# Side-chain swaps in a minibinder against a bacterial oxidoreductase

A helical tyrosine, with a glycine about one turn before it, marks the binding site on this oxidoreductase from a Gammaproteobacteria bacterium. The starting binder was a helical protein of 65 residues.

Target sequence: MRLITTVNGYPERQEIDSIWSGYDEPLRLDDEAPRSKAASSLQIEADALPDAFQPHLETTRLILLHLPVFTDGRPYSLAAMLRQHYRYGGEIRIFGDVRAAQLDHLHRCGINSFVLKEDQDAASALDQIGYFSKWYQPNISA

Starting binder: SESPEEILYRIEEVYEEIAEAAAGDEDIIYEAFELFMEAIMEDDPEALREILEELREILEELEAQ

In silico complex, binder last:
């Protein structure tokens, strides 16, 4: 799997073995019996309500969002809410139908970590992020 | 009056209808995306209502074709 990140202020590419690479296995809010509070990673589904995820935001260093299809607006709105309303400062990582052409849109919502769909060209994705970061860098983190 | 969050929810609903109705026309989808991205960054309810009306106009044009 190819991961692109901007967490260090510039685009970086990595090969990874899991969508939560660099962190512990995530707590999933769609589970009936949530895991221990010791987990430092959280996976939030597009239909999750703030009451479900808000208690975890102070301790979570990674939030995982799922993009089922690239036209689904819910993960974009959720990322923006996390940055603007909740002032979440950790890494927000998106996976699923993550296309190189959509990285600019995802980045503008406050997402700074991208697991590319397997058929995407990582070099094109890096170029697109690098180009828009040069001309457009809104700071929407706390 | 509606909160910015309630208006944004309606915007998201209309955006999803446009994505469905456009049937893979990337030009129309990108137009709607730009409005949707603008709405995500907006806190003013009046500006959000204007964006909602622009999206509704796009959807009406799609449905008239």
């Amino acid at each position: 799997m190819r991961l692109i990140t901007t967490v260090n202020g510039y685009p970086e590419r990595q090969e990874i073995d899991s969508i939560w690479s660099g962190y512990d296995e995530p707590l999933r809010l769609d589970d009936e019996a949530p895991r221990s509070k010791a987990a430092s990673s959280l996976q939030i589904e597009a239909d999750a309500l703030p009451d479900a995820f808000q208690p975890h935001l102070e301790t979570t260093r990674l939030i995982l969002l799922h993009l089922p299809v690239f036209t689904d607006g819910r993960p974009y709105s959720l990322a923006a809410m996390l940055r603007q309303h909740y002032r979440y400062g950790g890494e927000i990582r998106i996976f699923g139908d993550v296309r190189a052409a959509q990285l600019d849109h995802l980045h503008r919502c406050g997402i700074n970590s991208f697991v590319l769909k397997e058929d995407q060209d990582a070099a094109s994705a890096l170029d697109q992020i690098g180009y828009f970061s040069k001309w457009y860098q809104p700071n929407i983190s706390a | 009056s509606e909160s910015p969050e309630e208006i944004l929810y309606r915007i998201e609903e209309v955006y999803e209808e446009i994505a469905e109705a456009a049937a893979g026309d990337e030009d129309i989808i990108y137009e709607a995306f730009e409005l949707f991205m603008e709405a995500i960054m907006e806190d003013d309810p009046e500006a959000l209502r204007e964006i909602l009306e622009e999206l509704r106009e796009i959807l009406e044009e799609l449905e008239a074709q």

All structures and binding effects described here were computed, not measured in a laboratory. The site spanned the target's loop at Thr71 and Asp72, a helical stretch from Gly73 to Gln84, and another bearing His105, Arg108 and Cys109. Throughout, residues numbered above 65 are the target's and the rest are the binder's.

## 1. Phe36His

Phe36, on the binder's second helix, rested against the target's Gly73. According to the structural model, Phe36His decreased binding. The mutant could not be placed reliably on the target and was dropped. Glycine leaves the backbone exposed, and a broad nonpolar ring probably covers it better than a smaller, polar one.

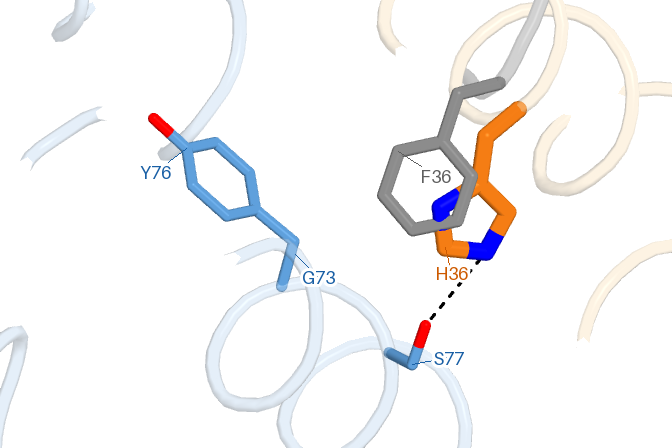
Phe36His near Gly73, Tyr76 and Ser77, with the old side chain gray, the new one orange and target residues blue. Only one of the repeated predictions is pictured each time, with dashes for its possible hydrogen bonds; the discussion ignores those that don't recur across predictions.

## 2. Glu5Met/Ile40Leu

Glu5, on the first helix, only grazed His85, while Ile40, on the second, lay against Tyr76, Ser77 and Ala80. With Glu5Met/Ile40Leu, predicted binding came out stronger than for the starting design, and both swaps were kept. Met5 met Ala80 and Gln84, Leu40 met Tyr76 and Cys109, and the binder shifted. Added nonpolar contact may have helped, but neither swap was tested alone.

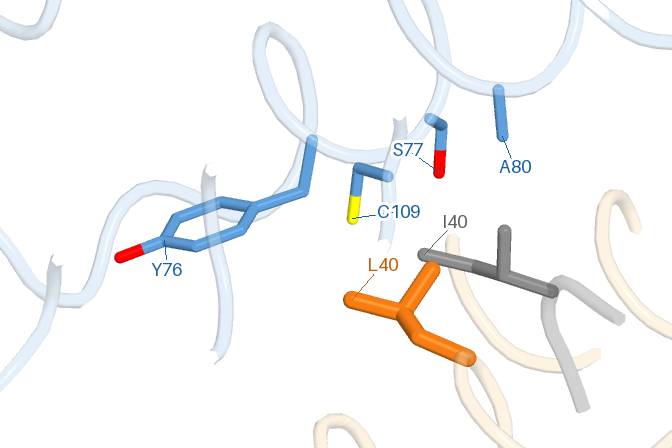
Ile40Leu with the target's Tyr76, Ser77, Ala80 and Cys109.

## 3. Tyr15His/Phe33Asp

Tyr15, on the first helix, hydrogen-bonded to the Thr71 backbone and leaned on Thr71 and Gly73. Phe33, on the second, touched Phe70, Thr71 and Gln102. Versus the best design so far, Tyr15His/Phe33Asp was predicted to be a much weaker binder. No dependable pose emerged, and the pair was discarded. Burying a charge at position 33 may have been costly, although His15 could also have been responsible.

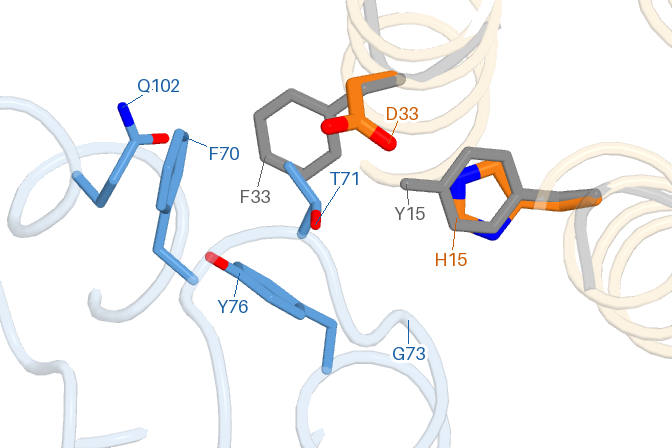
Tyr15His/Phe33Asp near the target's Phe70, Thr71, Gly73 and Gln102.

## 4. Tyr15Lys/Phe33Asn

The next mutant replaced the same rings, Tyr15 at the Thr71 backbone and Phe33 beside Phe70 and Gln102. Predicted binding was about unchanged, and the pair was not adopted. In a shifted pose, Lys15 retained the backbone hydrogen bond, while Asn33 hydrogen-bonded to Tyr76 and His105. These polar contacts may have offset the lost ring packing, so aromatic residues were not strictly required here.

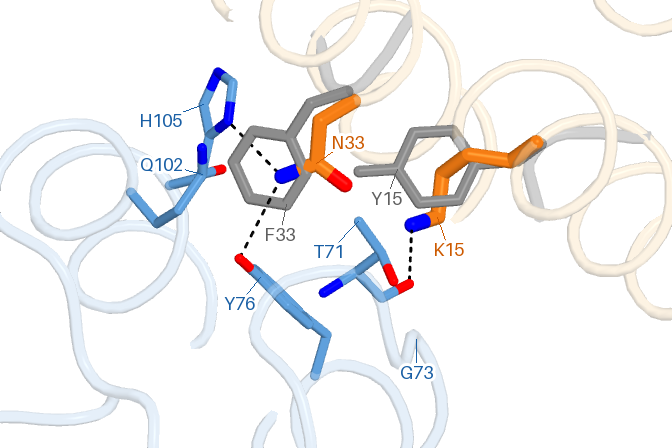
Tyr15Lys/Phe33Asn with the target's Thr71, Gly73, Tyr76, Gln102 and His105.

## 5. Met41Phe

Met41, on the second helix, lay against His105 and Arg108. The structural model indicated that Met41Phe greatly increased binding, and the swap was carried forward. Phe41 contacted Arg108 and Cys109. The binder moved off Phe70, bringing its Phe33 and Glu34 to His105 and its Met37 to Cys109. A rigid nonpolar ring probably suited the cysteine and the arginine's hydrocarbon stem, though the repositioning may also have contributed.

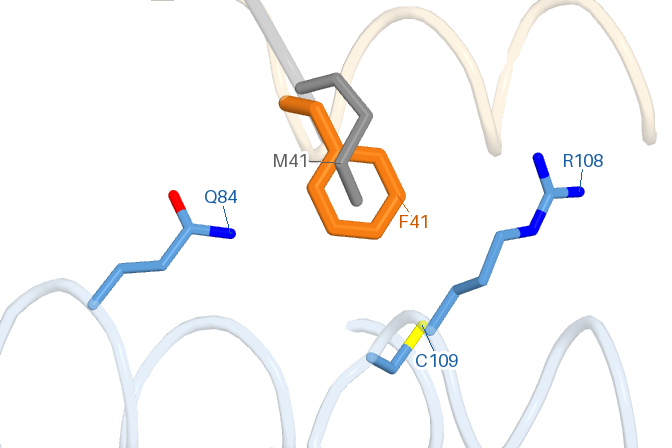
Met41Phe with the target's Gln84, Arg108 and Cys109.

## 6. Glu34Lys

Glu34, on the second helix, hydrogen-bonded to His105. With Glu34Lys, computed binding came out about equal to that of the best design so far, which kept its glutamate. Lys34 made no persistent target contact. The hydrogen bond was apparently worth little, perhaps because water could replace it.

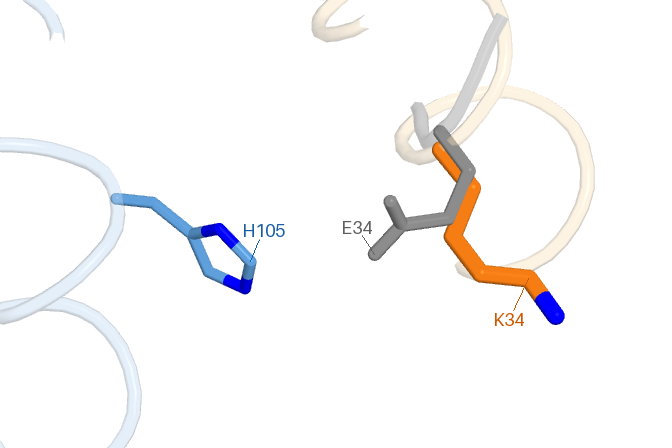
Glu34Lys beside the target's His105.

## 7. Ile29Pro

Ile29, early in the second helix, touched Thr71. Against the best design so far, Ile29Pro was probably the weaker binder, and it was set aside. Pro29 had no stable target contact. The pose changed, bringing the binder's Asp25 near the like-charged Asp72 and breaking the Glu34–His105 and Met37–Cys109 contacts. Proline may have disturbed the helix as well as removing nonpolar bulk.

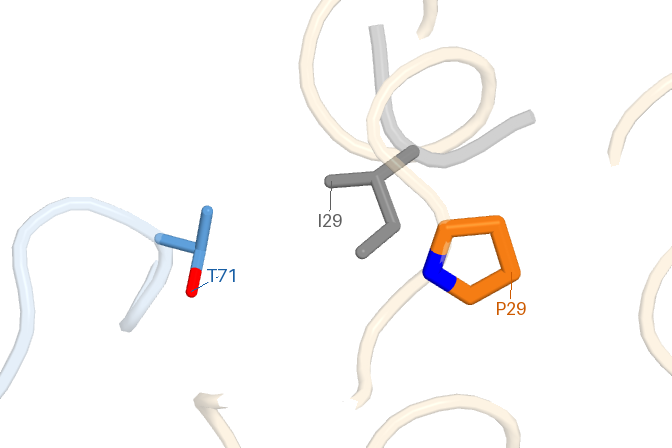
Ile29Pro beside the target's Thr71.

## 8. Ile29Thr

Ile29, with its contact to Thr71, was next replaced by threonine. The prediction was for greatly weakened binding, and isoleucine stayed. Thr29 still touched Thr71, so the contacts did not explain the loss. Both swaps here would fit a role for isoleucine in supporting the binder's own packing.

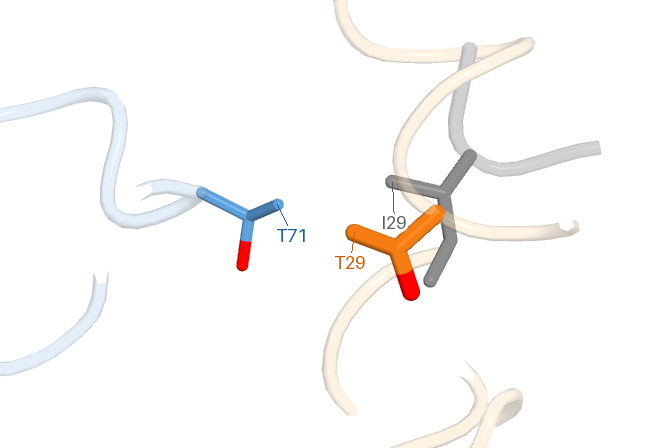
Ile29Thr beside the target's Thr71.

## 9. Phe33Met

Phe33 now sat against Tyr76 and His105. According to the structural model, Phe33Met decreased binding, and it was not kept. Met33 touched Thr71 and Tyr76 but not His105, and a new salt bridge from the binder's Glu26 to Arg99 did not make up the loss. Engaging both target rings may matter, as phenylalanine did here and asparagine did in mutant 4.

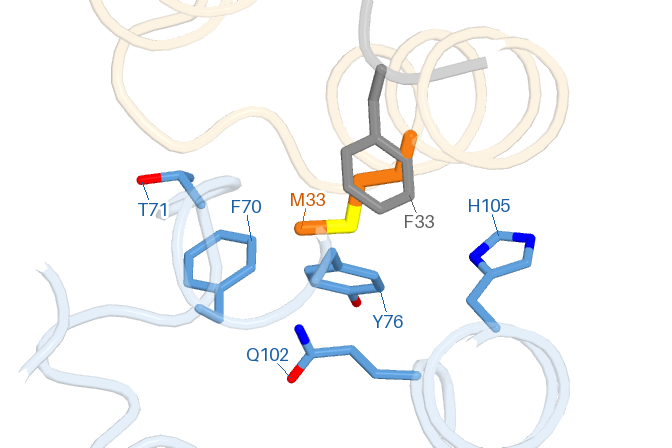
Phe33Met with the target's Thr71, Tyr76, Gln102 and His105.

## 10. Glu12Trp

Glu12, on the first helix, lay along Arg74. With Glu12Trp, predicted binding came out far weaker than for the best design so far. The mutant found no trustworthy pose and was dropped. The bulky indole may have crowded the interface, and it removed a negative charge beside the arginine.

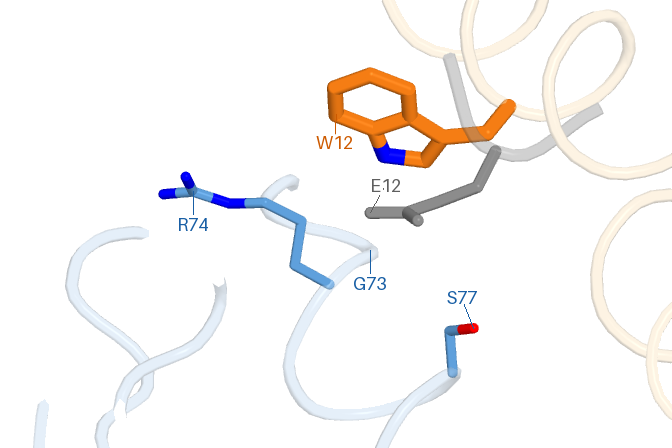
Glu12Trp near the target's Gly73, Arg74 and Ser77.

## 11. Phe41Gln

Phe41 covered Arg108 and Cys109. Compared with the best design so far, Phe41Gln was expected to bind much more weakly, and it was rejected. Gln41 reached Arg108 but, like the original methionine, missed Cys109. A flexible polar chain was probably a poor substitute for the ring on this patch.

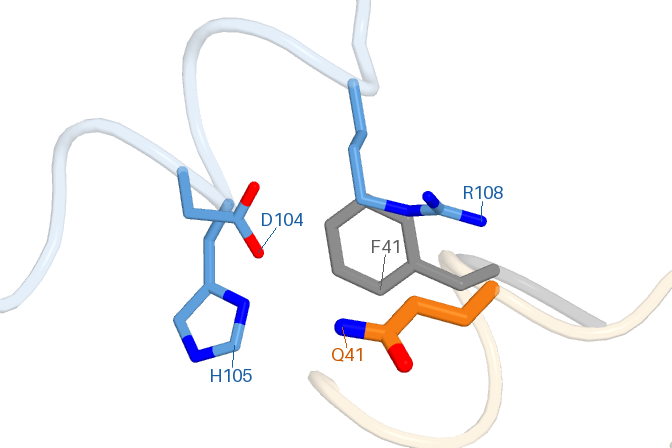
Phe41Gln with the target's Asp104, His105 and Arg108.

## 12. Tyr15Trp/Phe36Ser

Tyr15 hydrogen-bonded to the Thr71 backbone and touched Gly73, while Phe36 rested on Gly73 and Tyr76. Binding of Tyr15Trp/Phe36Ser was predicted to be greatly weakened, and neither swap was kept. The model gave no reliable placement. Serine's inability to cover Gly73 would fit the Phe36His result, but the effect of Trp15 could not be separated.

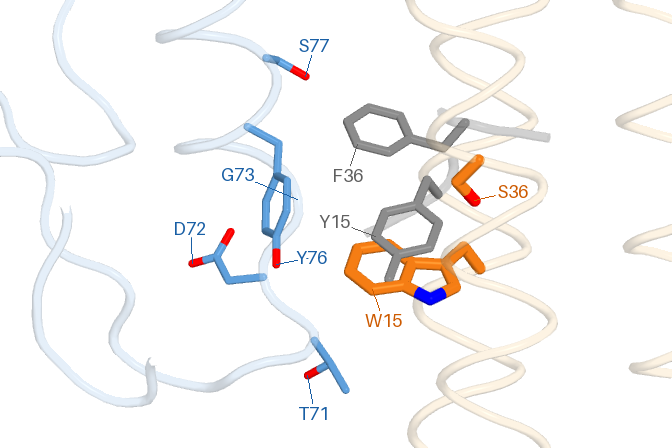
Tyr15Trp/Phe36Ser near the target's Thr71, Gly73 and Tyr76.

## 13. Tyr15Glu

Tyr15, at Thr71 and Gly73, was then changed alone. In the structural model, Tyr15Glu sharply decreased binding, so tyrosine remained. Glu15 merely brushed those residues, and the Met37–Tyr76 and Phe41–Cys109 contacts were lost. Tyrosine and lysine can both donate a hydrogen bond to a backbone carbonyl, whereas charged glutamate cannot. Histidine and tryptophan are donors too, but may have lacked the geometry or been masked by their partner swaps.

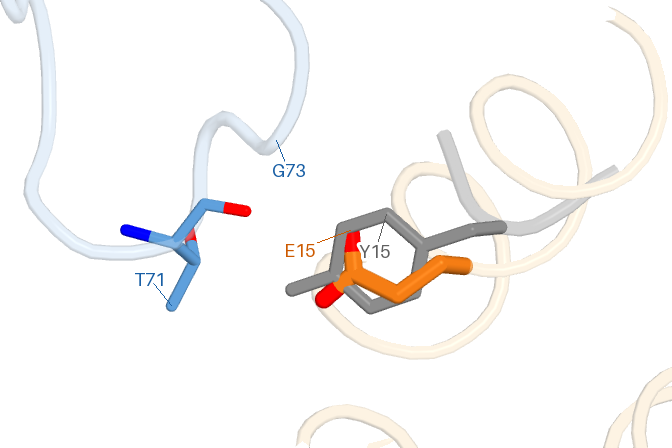
Tyr15Glu with the target's Thr71 and Gly73.

## 14. Phe41Tyr

This swap added a hydroxyl to the Phe41 ring that lay on Arg108 and Cys109. With Phe41Tyr, computed binding came out far weaker than for the best design so far, and phenylalanine was retained. Tyr41 hydrogen-bonded to His105 and still touched Arg108, but both it and Met37 lost Cys109. The hydroxyl probably displaced the ring, at a cost the new bond did not repay.

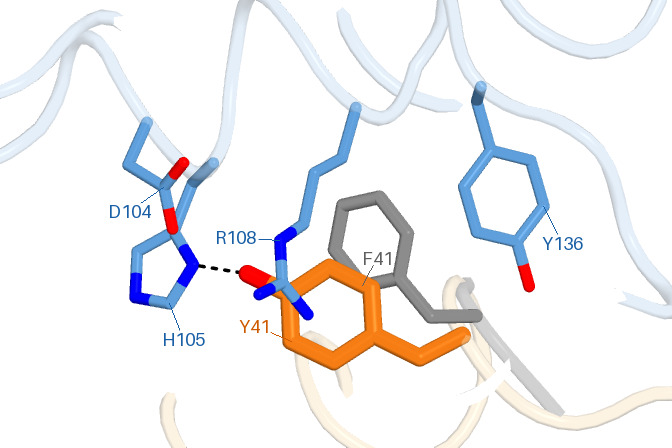
Phe41Tyr with the target's Asp104, His105, Arg108 and Tyr136.

## 15. Phe36Gln

Phe36, against Gly73 and Tyr76, was replaced by glutamine. Versus the best design so far, Phe36Gln was predicted to be a far weaker binder. It had no convincing pose and was discarded. Every mutant with a polar residue here had behaved this way, suggesting that the surface needed nonpolar cover.

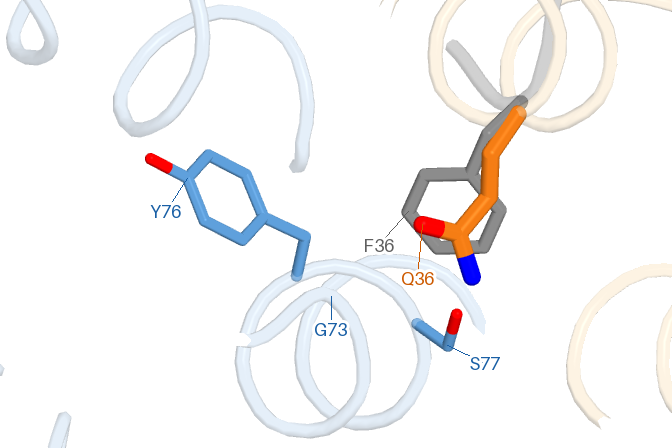
Phe36Gln near the target's Gly73, Tyr76 and Ser77.

## 16. Glu16Asn

Glu16, on the first helix, hydrogen-bonded to the Gly73 backbone and sat close to the negatively charged Asp72. Predicted binding improved with Glu16Asn, and the swap was carried forward. Asn16 preserved the hydrogen bond, and its neutral amide probably relieved the repulsion. The binder's Ile29 lost contact with Thr71, suggesting that this contact was dispensable.

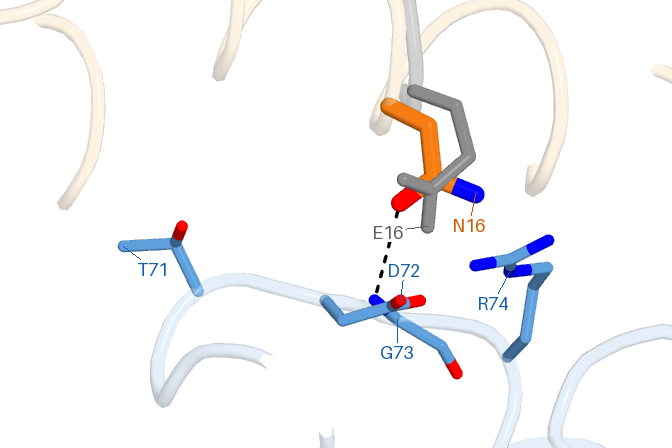
Glu16Asn with the target's Thr71, Asp72, Gly73 and Arg74.

## 17. Glu53Gln

Glu53, on the third helix, made no lasting contact with the target. According to the structural model, Glu53Gln left binding essentially unaffected, and it was not adopted. Gln53 also stayed clear of the target, so removing this charge probably mattered little.

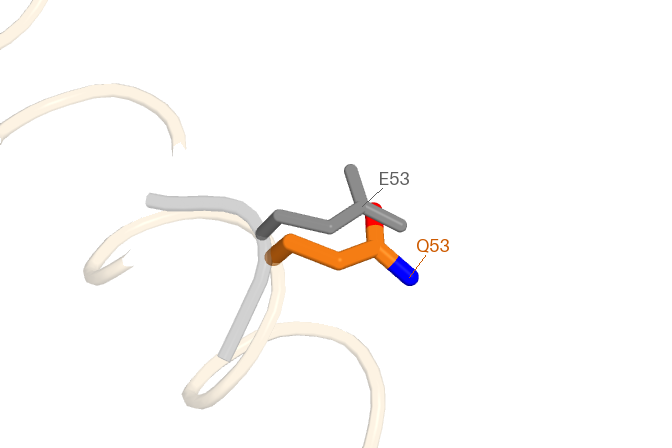
Glu53Gln, with no target residue close enough to be drawn.

## The final design and what the target favors

The best design overall was mutant 16, carrying Glu5Met/Glu16Asn/Ile40Leu/Met41Phe. It was predicted to bind far better than the start, with a confidently modelled interface.

Final binder: SESPMEILYRIEEVYNEIAEAAAGDEDIIYEAFELFMEALFEDDPEALREILEELREILEELEAQ

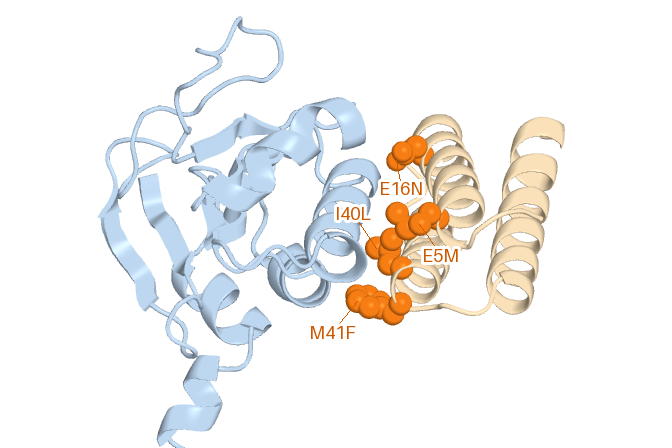
The final complex, with the target pale blue, the binder pale orange and side chains that differ from the start shown as orange spheres.

The predictions favored a largely nonpolar face on the binder's second helix: Phe36 over Gly73 and Tyr76, Phe41 over Arg108 and Cys109, and Phe33 against Tyr76 and His105. Met37 and Leu40 also lay on Tyr76, and Met5 ended up on Met81, though their individual contributions were not isolated.

On the first helix, the predictions favored a hydrogen-bond donor at position 15 able to reach the Thr71 backbone, a neutral amide at 16 for the Gly73 backbone, and glutamate over tryptophan at 12, beside Arg74 and Ser77. They disfavored negative charge at 15 and 16, polar side chains at 36 and 41 (even tyrosine at 41), methionine at 33, and proline or threonine in place of Ile29. Positions 34 and 53 tolerated the charge changes tried.